# Mutating an antibody Fv against a helical face of ExbD

The antibody Fv studied here covers a largely helical surface of the biopolymer transporter ExbD from an Acidobacteriota bacterium, where acidic side chains lie beside nonpolar ones. Every structure and outcome described is computed, not measured.

Target sequence: MRNRQQSQQSRTIVIQIVWTTNGQPPALKINQENVRWEDLETRLAEIYLKRAEKVAFVRGDADVDFQYVADVIDVAHHAGVERIGLLTEQPESGGE

Starting design: VH: EVQLQQSGAELVRPGASVKLSCTASGFSLNVNSIHWVKQRPEQGLEWIGRILAGLGIIEYDPSFQGKATITADTSSNTAYLELSSLTSEDTAVYYCTRIYYYRGAGRAYWGQGTSVTVSS VL: DIQMTQSPASLSASVGETVTITCRASGNIDNRLAWYQQKQGKSPQLLVYNAYNLVDGVPSRFSGSGSGTQYSLKINSLQPEDFGSYYCQHYYEGPRLTFGGGTKLEVK

The predicted pose of the binder on its target:
């Protein structure tokens, strides 16, 4: 039987914390979409209005101060995310 | 412009209930939290709880469980605080607030407060 | 729960003096601390967040400092409009807002 590739309908929410430069806050992305720090809470709440599972993963670049990871986790909890996983590298199944 | 407009002062008898309102403009309660804070005369500030209405999230400080009920009507962009079984300890000013403290952005919007007086 | 102990509870000072208000947390709060000013009959006004970031429009005579469990608000060269109450507030524990007991700053 042939497998048919269907369009992915349920993507894992990954919040990426991207190193930029010394003395500047890192950049943020939600599943490749750039988001400003001041918009992160609202944007996550908008996403989770449409989802039954309130799960996110957070990935920070190697040089990102852990304080920024903690800040993102706090914002996600305030936005209603119930479970947050930390990623140290790209998961094999979550690649491209 | 962001504003939080609260309902007017209340004078109530012990044992009664009261329902206070907080109407937001300039942002949606559907995706933004509102907190409630109590301040008794000449006393500090106490967190009561918060609501994130679109996601159905309501959280209370344990000391306000059974005393306070937080609700919202997203169609009118209004949050509510109901206080039950009123005693003299409930005499206070009650604030609603929208607070955001993250990197590069620090904002706090407070309603004007609603005075509740519990008197025999 | 991480509690905030604010001191002093009251403070008398003259215009032009420098004062310091201190808050101690019962556990590490990682600079997740705000300072509020409240004048009689008014809502609280945010002065500082993240322990040391001044809100736009707050005079530079206000400064926050500290880390871990110990934090301070310093007001240089007090002005007449600075008298009122001050509160610290941490936000380390999720959505909970935990306030210190307050400091009433009065003119001597």
């Amino acid at each position: 039987m042939r497998n048919r590739q269907q369009s992915q309908q349920s993507r894992t929410i990954v919040i990426q914390i991207v190193w930029t430069t010394n003395g500047q806050p890192p950049a943020l992305k939600i599943n490749q979409e750039n988001v400003r720090w001041e918009d992160l809470e609202t944007r996550l709440a908008e996403i989770y209005l449409k989802r039954a599972e309130k799960v996110a993963f957070v990935r920070g670049d190697a040089d990102v101060d852990f304080q920024y990871v903690a800040d993102v986790i706090d914002v996600a909890h305030h936005a209603g995310v119930e479970r947050i996983g930390l990623l140290t590298e790209q998961p094999e199944s979550g690649g491209e | 412009e962001v504003q939080l407009q609260q309902s007017g002062a209340e004078l109530v008898r012990p044992g009664a209930s009261v329902k206070l309102s907080c109407t937001a403009s300039g942002f949606s309660l559907n995706v933004n939290s509102i907190h409630w804070v109590k301040q008794r005369p000449e006393q500090g500030l106490e967190w009561i709880g918060r609501i994130l209405a679109g996601l159905g999230i309501i959280e209370y400080d344990p000391s306000f469980q059974g005393k306070a009920t937080i609700t919202a009507d997203t169609s009118s962009n209004t949050a509510y605080l109901e206080l039950s079984s009123l005693t003299s300890e409930d005499t206070a000013v009650y604030y609603c607030t929208r607070i955001y403290y993250y990197r590069g952005a620090g904002r706090a919007y407070w309603g004007q407060g609603t005075s509740v007086t519990v008197s025999s | 729960d991480i509690q905030m102990t604010q001191s002093p509870a009251s403070l008398s000072a003259s215009v032009g003096e420098t004062v310091t208000i201190t808050c101690r947390a019962s556990g590490n709060i990682d600079n997740r601390l705000a300072w509020y000013q409240q004048k009689q009959g008014k809502s609280p006004q945010l002065l500082v967040y993240n322990a040391y970031n001044l809100v736009d429009g707050v005079p530079s005579r206000f400064s926050g400092s500290g880390s871990g469990t110990q934090y301070s608000l310093k007001i240089n060269s007090l002005q007449p409009e600075d008298f009122g109450s001050y509160y610290c507030q941490h936000y380390y524990e999720g959505p909970r807002l935990t306030f210190g007991g307050g400091t009433k700053l009065e003119v001597k």

Numbering runs sequentially along each chain. Antibody residues are marked VH or VL, and unmarked residues belong to the target.

Initially, CDR-H1 and CDR-H2 cover the stretch from T42 to L49, CDR-H3 reaches E38 and the helix running from Q67 to A79, and VL adds contacts at D71, D74 and H78. Each step is compared with the baseline, the best design so far.

## Step 1: VH Y102→G

Predicted binding by the VH Y102→G variant trails that of the baseline. This CDR-H3 tyrosine packs against V75 and hydrogen-bonds to H78. Glycine can do neither and may loosen the loop, and the variant has no reliable pose.

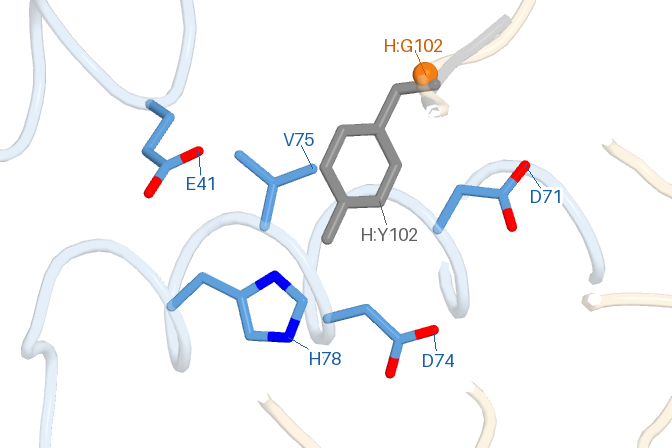
VH Y102→G near E41, D71, D74, V75 and H78, with the old side chain gray, the new residue orange and the target blue. Here and below, any dashes link polar atoms that lie close in one sampled model; the description keeps to bonds found in a majority of the models.

## Step 2: VH Y100→R + VH Y102→R

Here VH Y100→R + VH Y102→R is examined. Modelled binding is diminished. The tyrosines lie against E38 and V75, respectively. Arginines might seem suited to an acidic surface, but no dependable pose emerges, perhaps because aromatic packing is lost.

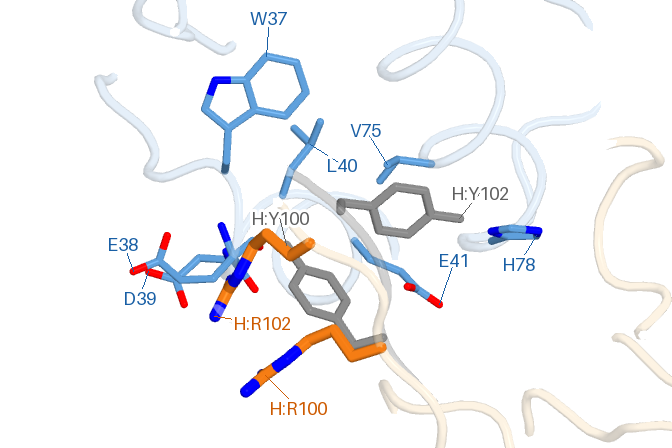
VH Y100→R + VH Y102→R, superposed on the earlier pose, near W37, E38, E41, V75 and H78.

## Step 3: VH L55→M + VH G104→P + VL E93→T

For VH L55→M + VH G104→P + VL E93→T, computed binding is much higher. In CDR-H2, the longer methionine keeps Y48 and L49, leaves A45 and reaches K54 and G80. The proline adds packing against W37 and may stiffen CDR-H3. VL residue 93 makes no stable contact in either form. Meanwhile, VH Y102 gains contacts with D71 and D74. The credit cannot be divided, and all three mutations enter the baseline.

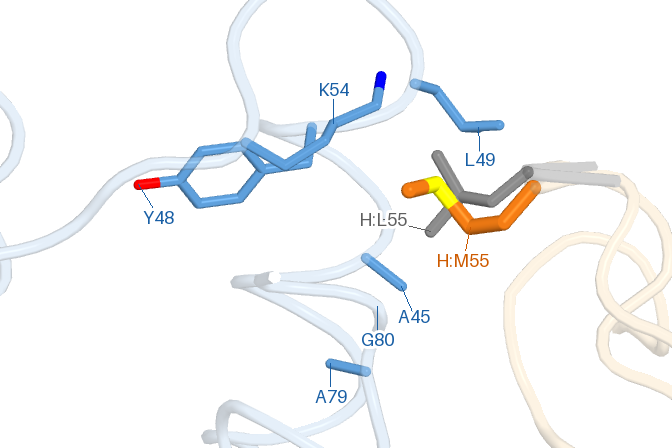
VH L55→M among A45, Y48, L49, K54, A79 and G80.

## Step 4: VH R103→N

Predicted binding by the VH R103→N variant surpasses that of the baseline. The arginine's salt bridge to D71 and hydrogen bond to Y68 disappear, and asparagine only grazes E38. However, the pose shifts: VH S33 and VH R50 engage E41, while VH Y102 leaves D74. The shorter side chain may let the whole Fv settle more favorably. The mutation is retained.

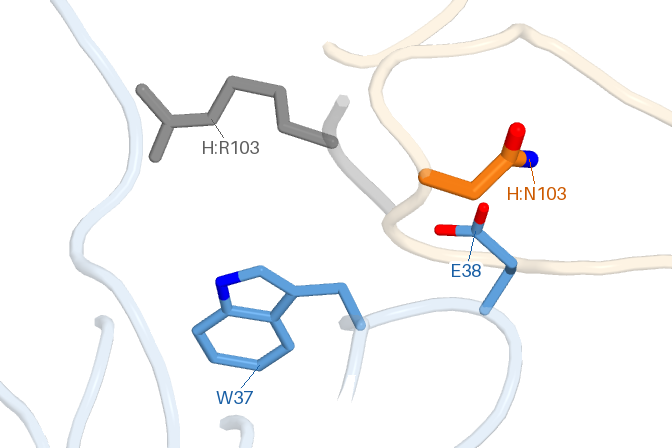
VH R103→N near W37 and E38, with the old binder superposed on the new pose.

## Step 5: VH Y101→K

Here VH Y101→K is examined. Expected binding is essentially unaffected. Whereas tyrosine only brushes H78, lysine forms a salt bridge with D74 and packs against V75 and H78. VH R50 gains a hydrogen bond to H78, but VL G94 and VL P95 lose their contacts with it, possibly cancelling the benefit. The baseline stands.

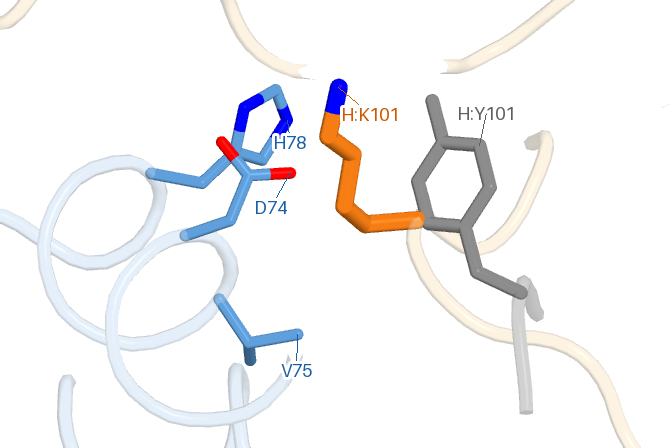
VH Y101→K beside D74, V75 and H78.

## Step 6: VH R98→I + VL D30→T

For VH R98→I + VL D30→T, predicted binding is much lower. VH R98 pairs with E41 and hydrogen-bonds to T42, which isoleucine cannot do, while VL D30 rests against Q67. The lost salt bridge is a plausible cause, but the pose is uncertain and neither mutation is tested alone.

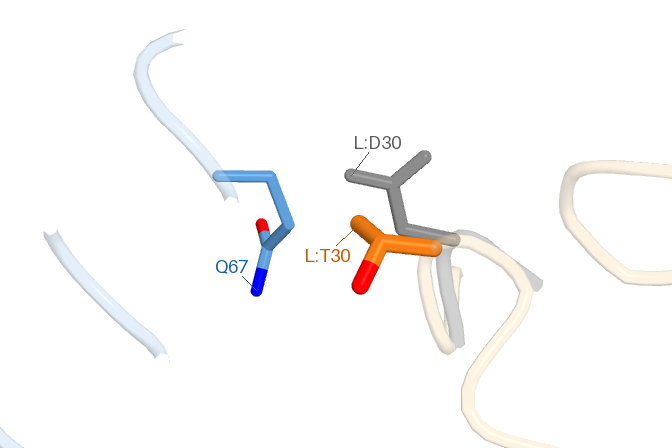
VL D30→T beside Q67, with the variant superposed on the earlier pose.

## Step 7: VH N32→Y + VL G94→S

Modelled binding by the VH N32→Y + VL G94→S variant falls far behind that of the baseline. The CDR-H1 asparagine hydrogen-bonds to T42, and the CDR-L3 glycine binds D74 and H78 through its backbone. Either larger replacement could crowd a close fit, although no trustworthy pose is available to show this.

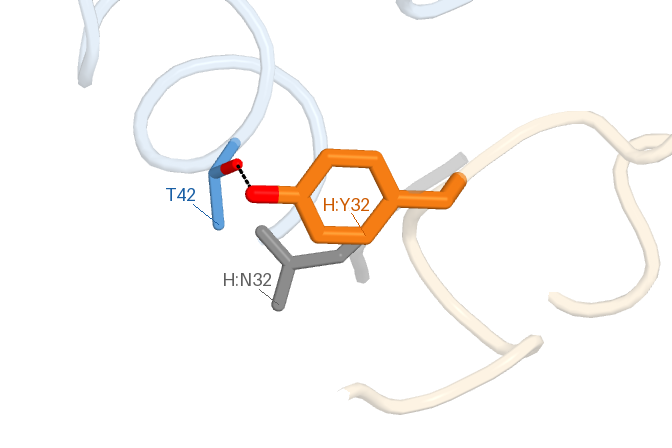
VH N32→Y beside T42.

## Step 8: VH Y101→K + VL D30→H

Here VH Y101→K + VL D30→H is examined. Predicted binding is enhanced. The lysine repeats its contacts from step 5, while the CDR-L1 histidine keeps the packing against Q67 and adds a hydrogen bond. It also removes a negative charge near an acidic helix. Since the lysine alone makes little difference, the histidine probably supplies the gain, by itself or together with the lysine. Both are carried forward.

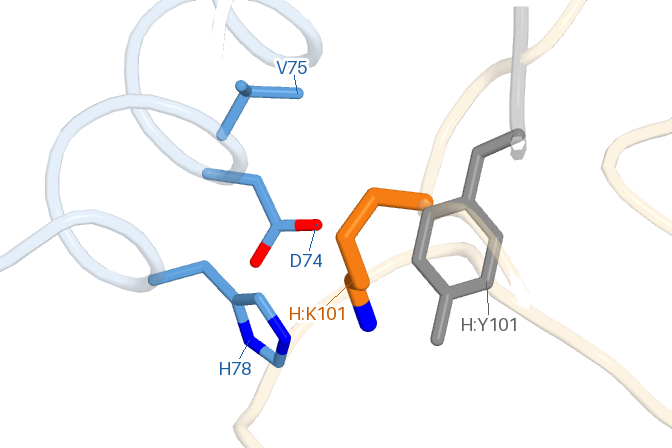
VH Y101→K against D74, V75 and H78.

## Step 9: VH P104→T + VL R32→K

For VH P104→T + VL R32→K, computed binding is steady. Threonine keeps the W37 contact and exchanges packing on P25 for a hydrogen bond to E38. Lysine preserves the salt bridge to D71. The main interactions survive, which may explain the tolerance, and the baseline is unchanged.

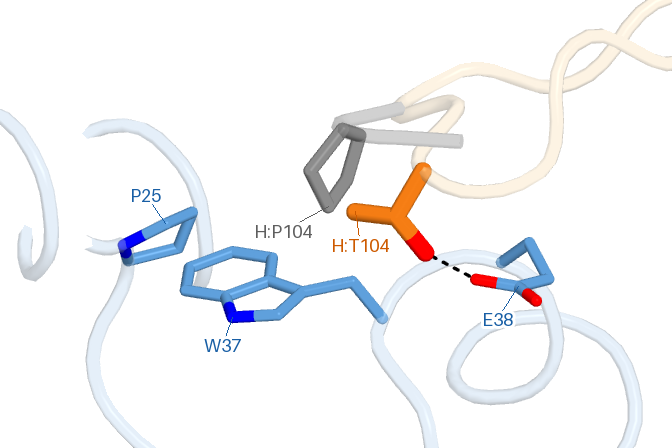
VH P104→T near P25, W37 and E38.

## Step 10: VH N32→T + VH Y102→L

Predicted binding by the VH N32→T + VH Y102→L variant lags far behind that of the baseline. Threonine still hydrogen-bonds to T42 but no longer packs against it. VH Y102 by now lies against W37, Y68 and D71, and leucine fails to reach Y68. Poorer packing at either site could be responsible.

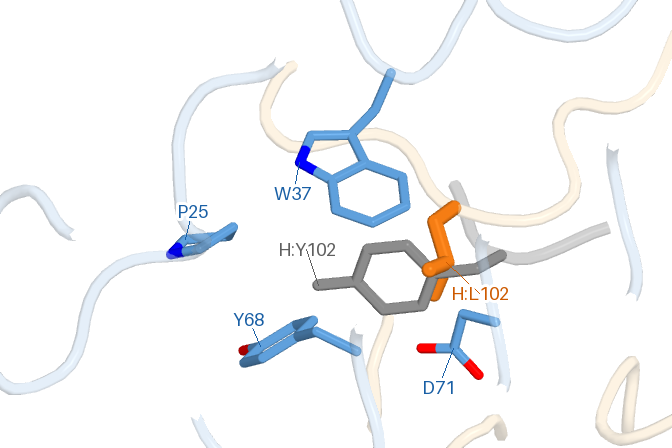
VH Y102→L among P25, W37, Y68 and D71.

## Step 11: VH R50→D + VL Y92→L

Here VH R50→D + VL Y92→L is examined. Modelled binding is reduced. The arginine packs against H78 and hydrogen-bonds to both its backbone and its side chain, whereas the short aspartate keeps only the side-chain bond. Leucine largely gives up the tyrosine's packing on Q67. A new salt bridge between VH R107 and E38 apparently does not compensate.

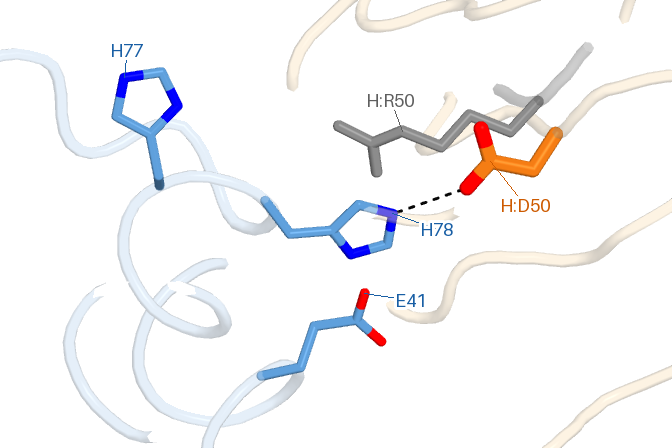
VH R50→D near E41, H77 and H78.

## Step 12: VH S33→L

For VH S33→L, expected binding is much lower. Serine hydrogen-bonds to E41 through both backbone and side chain. Leucine has no hydroxyl and needs more room, which probably explains why the Fv adopts a different pose, with the leucine against Q67 and A70.

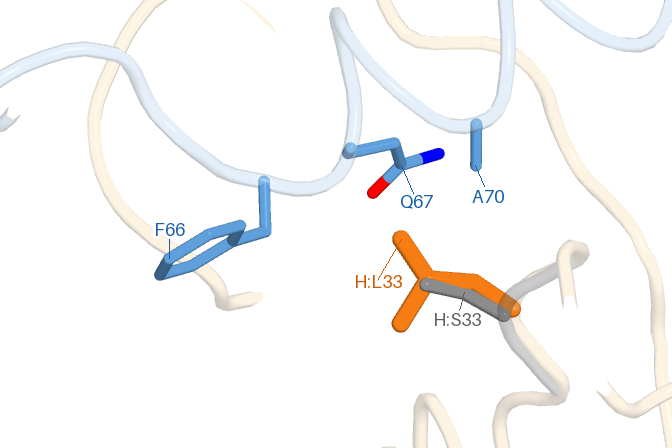
VH S33→L near F66, Q67 and A70, with the old binder superposed on the new pose.

## Step 13: VH Y102→F

Predicted binding by the VH Y102→F variant resembles that of the baseline. Phenylalanine preserves the packing against W37, Y68 and D71, suggesting that in this pose the ring matters and the hydroxyl is dispensable. The baseline keeps tyrosine.

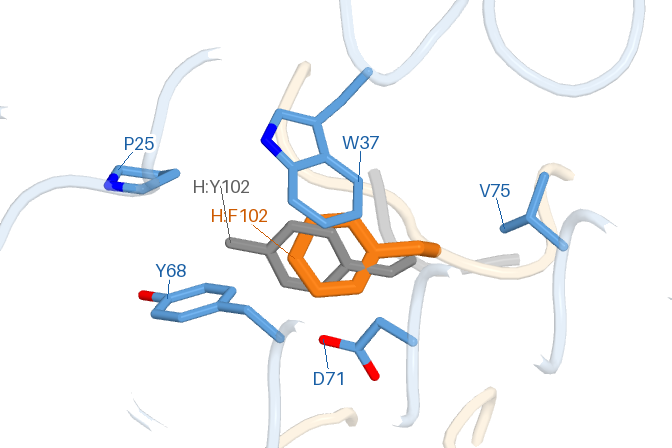
VH Y102→F among P25, W37, Y68, D71 and V75.

## Step 14: VH N103→K + VL P95→G

Here VH N103→K + VL P95→G is examined. Computed binding is weakened. Lysine loses the asparagine's slight contact with E38, and glycine, like proline, only skims H78. These marginal contacts explain little, although VH Y102 also loses its packing on Y68.

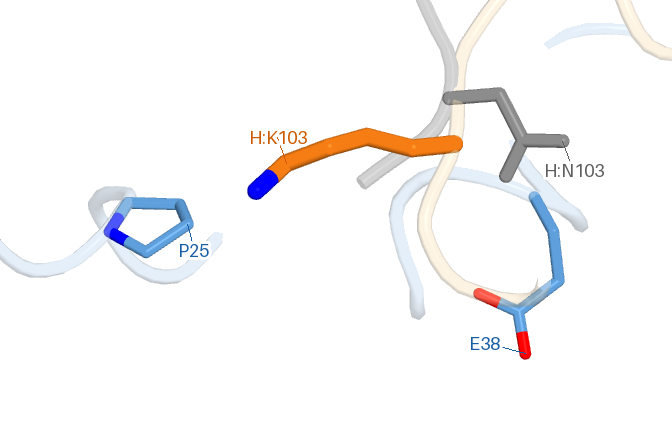
VH N103→K near P25 and E38.

## Step 15: VH I57→Y + VH R98→S + VH Y102→N

For VH I57→Y + VH R98→S + VH Y102→N, predicted binding is much lower. VH residue 57 loses its faint contacts around A79, and serine abandons the E41 salt bridge. Asparagine binds the D71 backbone and touches V75 but leaves W37 and Y68. The pose shifts, and the separate costs cannot be resolved.

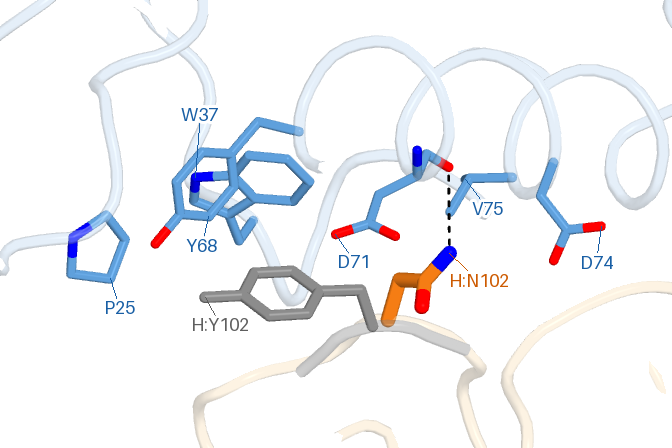
VH Y102→N among P25, W37, Y68, D71, D74 and V75.

## Step 16: VH N32→K + VH R98→K + VH Y100→N

Modelled binding by the VH N32→K + VH R98→K + VH Y100→N variant falls well short of the baseline. VH K32 touches T42 without a hydrogen bond, and VH N100 scarcely meets E38. VH K98 keeps the positive charge yet loses E41, hinting that arginine's reach and shape matter.

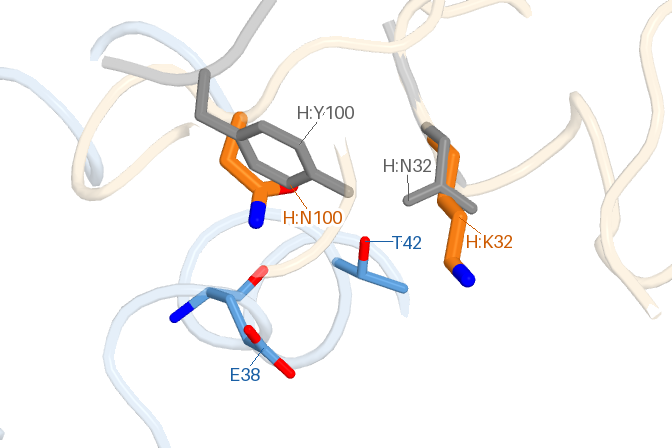
VH N32→K + VH Y100→N beside T42 and E38.

## What the target asks of a binder

The best design comes from step 8 and carries VH L55→M + VH Y101→K + VH R103→N + VH G104→P + VL D30→H + VL E93→T. Its predicted binding far exceeds that of the starting Fv, and its interface is modelled with confidence.

Final design: VH: EVQLQQSGAELVRPGASVKLSCTASGFSLNVNSIHWVKQRPEQGLEWIGRILAGMGIIEYDPSFQGKATITADTSSNTAYLELSSLTSEDTAVYYCTRIYKYNPAGRAYWGQGTSVTVSS VL: DIQMTQSPASLSASVGETVTITCRASGNIHNRLAWYQQKQGKSPQLLVYNAYNLVDGVPSRFSGSGSGTQYSLKINSLQPEDFGSYYCQHYYTGPRLTFGGGTKLEVK

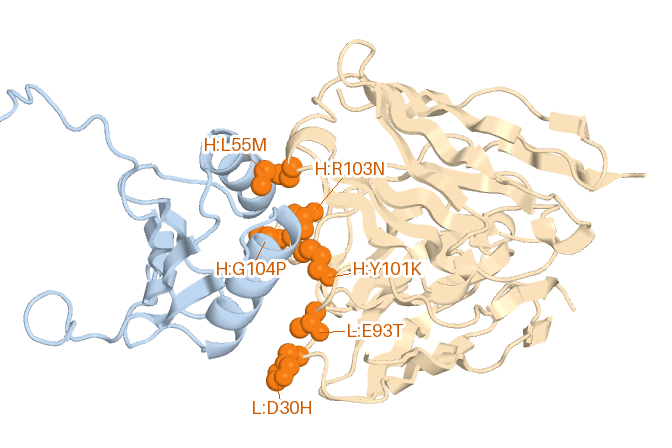
The final complex, with the target pale blue, the binder pale orange and the mutated side chains as orange spheres.

The predictions favor precise polar pairing around E41 and T42, with a small hydrogen-bonding residue at VH 33, arginine at VH 98 and asparagine at VH 32. Along the other helix, they favor histidine at VL 30 for Q67, a positive side chain at VL 32 for D71 and arginine at VH 50 for H78. Lysine at VH 101 pairs with D74 but brings no evident gain alone.

Packing complements these contacts in the models: tyrosine or phenylalanine at VH 102 against W37 and Y68, tyrosine at VH 100 against E38, methionine at VH 55 against Y48 and L49, and proline or threonine at VH 104 against W37. Several of these preferences rest on combined mutations and remain tentative.

The predictions argue against bulk at VH 33, loss of the ring at VH 102, replacement of VH R98 and long basic side chains at VH 103. Despite the acidic surface, positive charge appears useful only where it fits the pose of the whole Fv.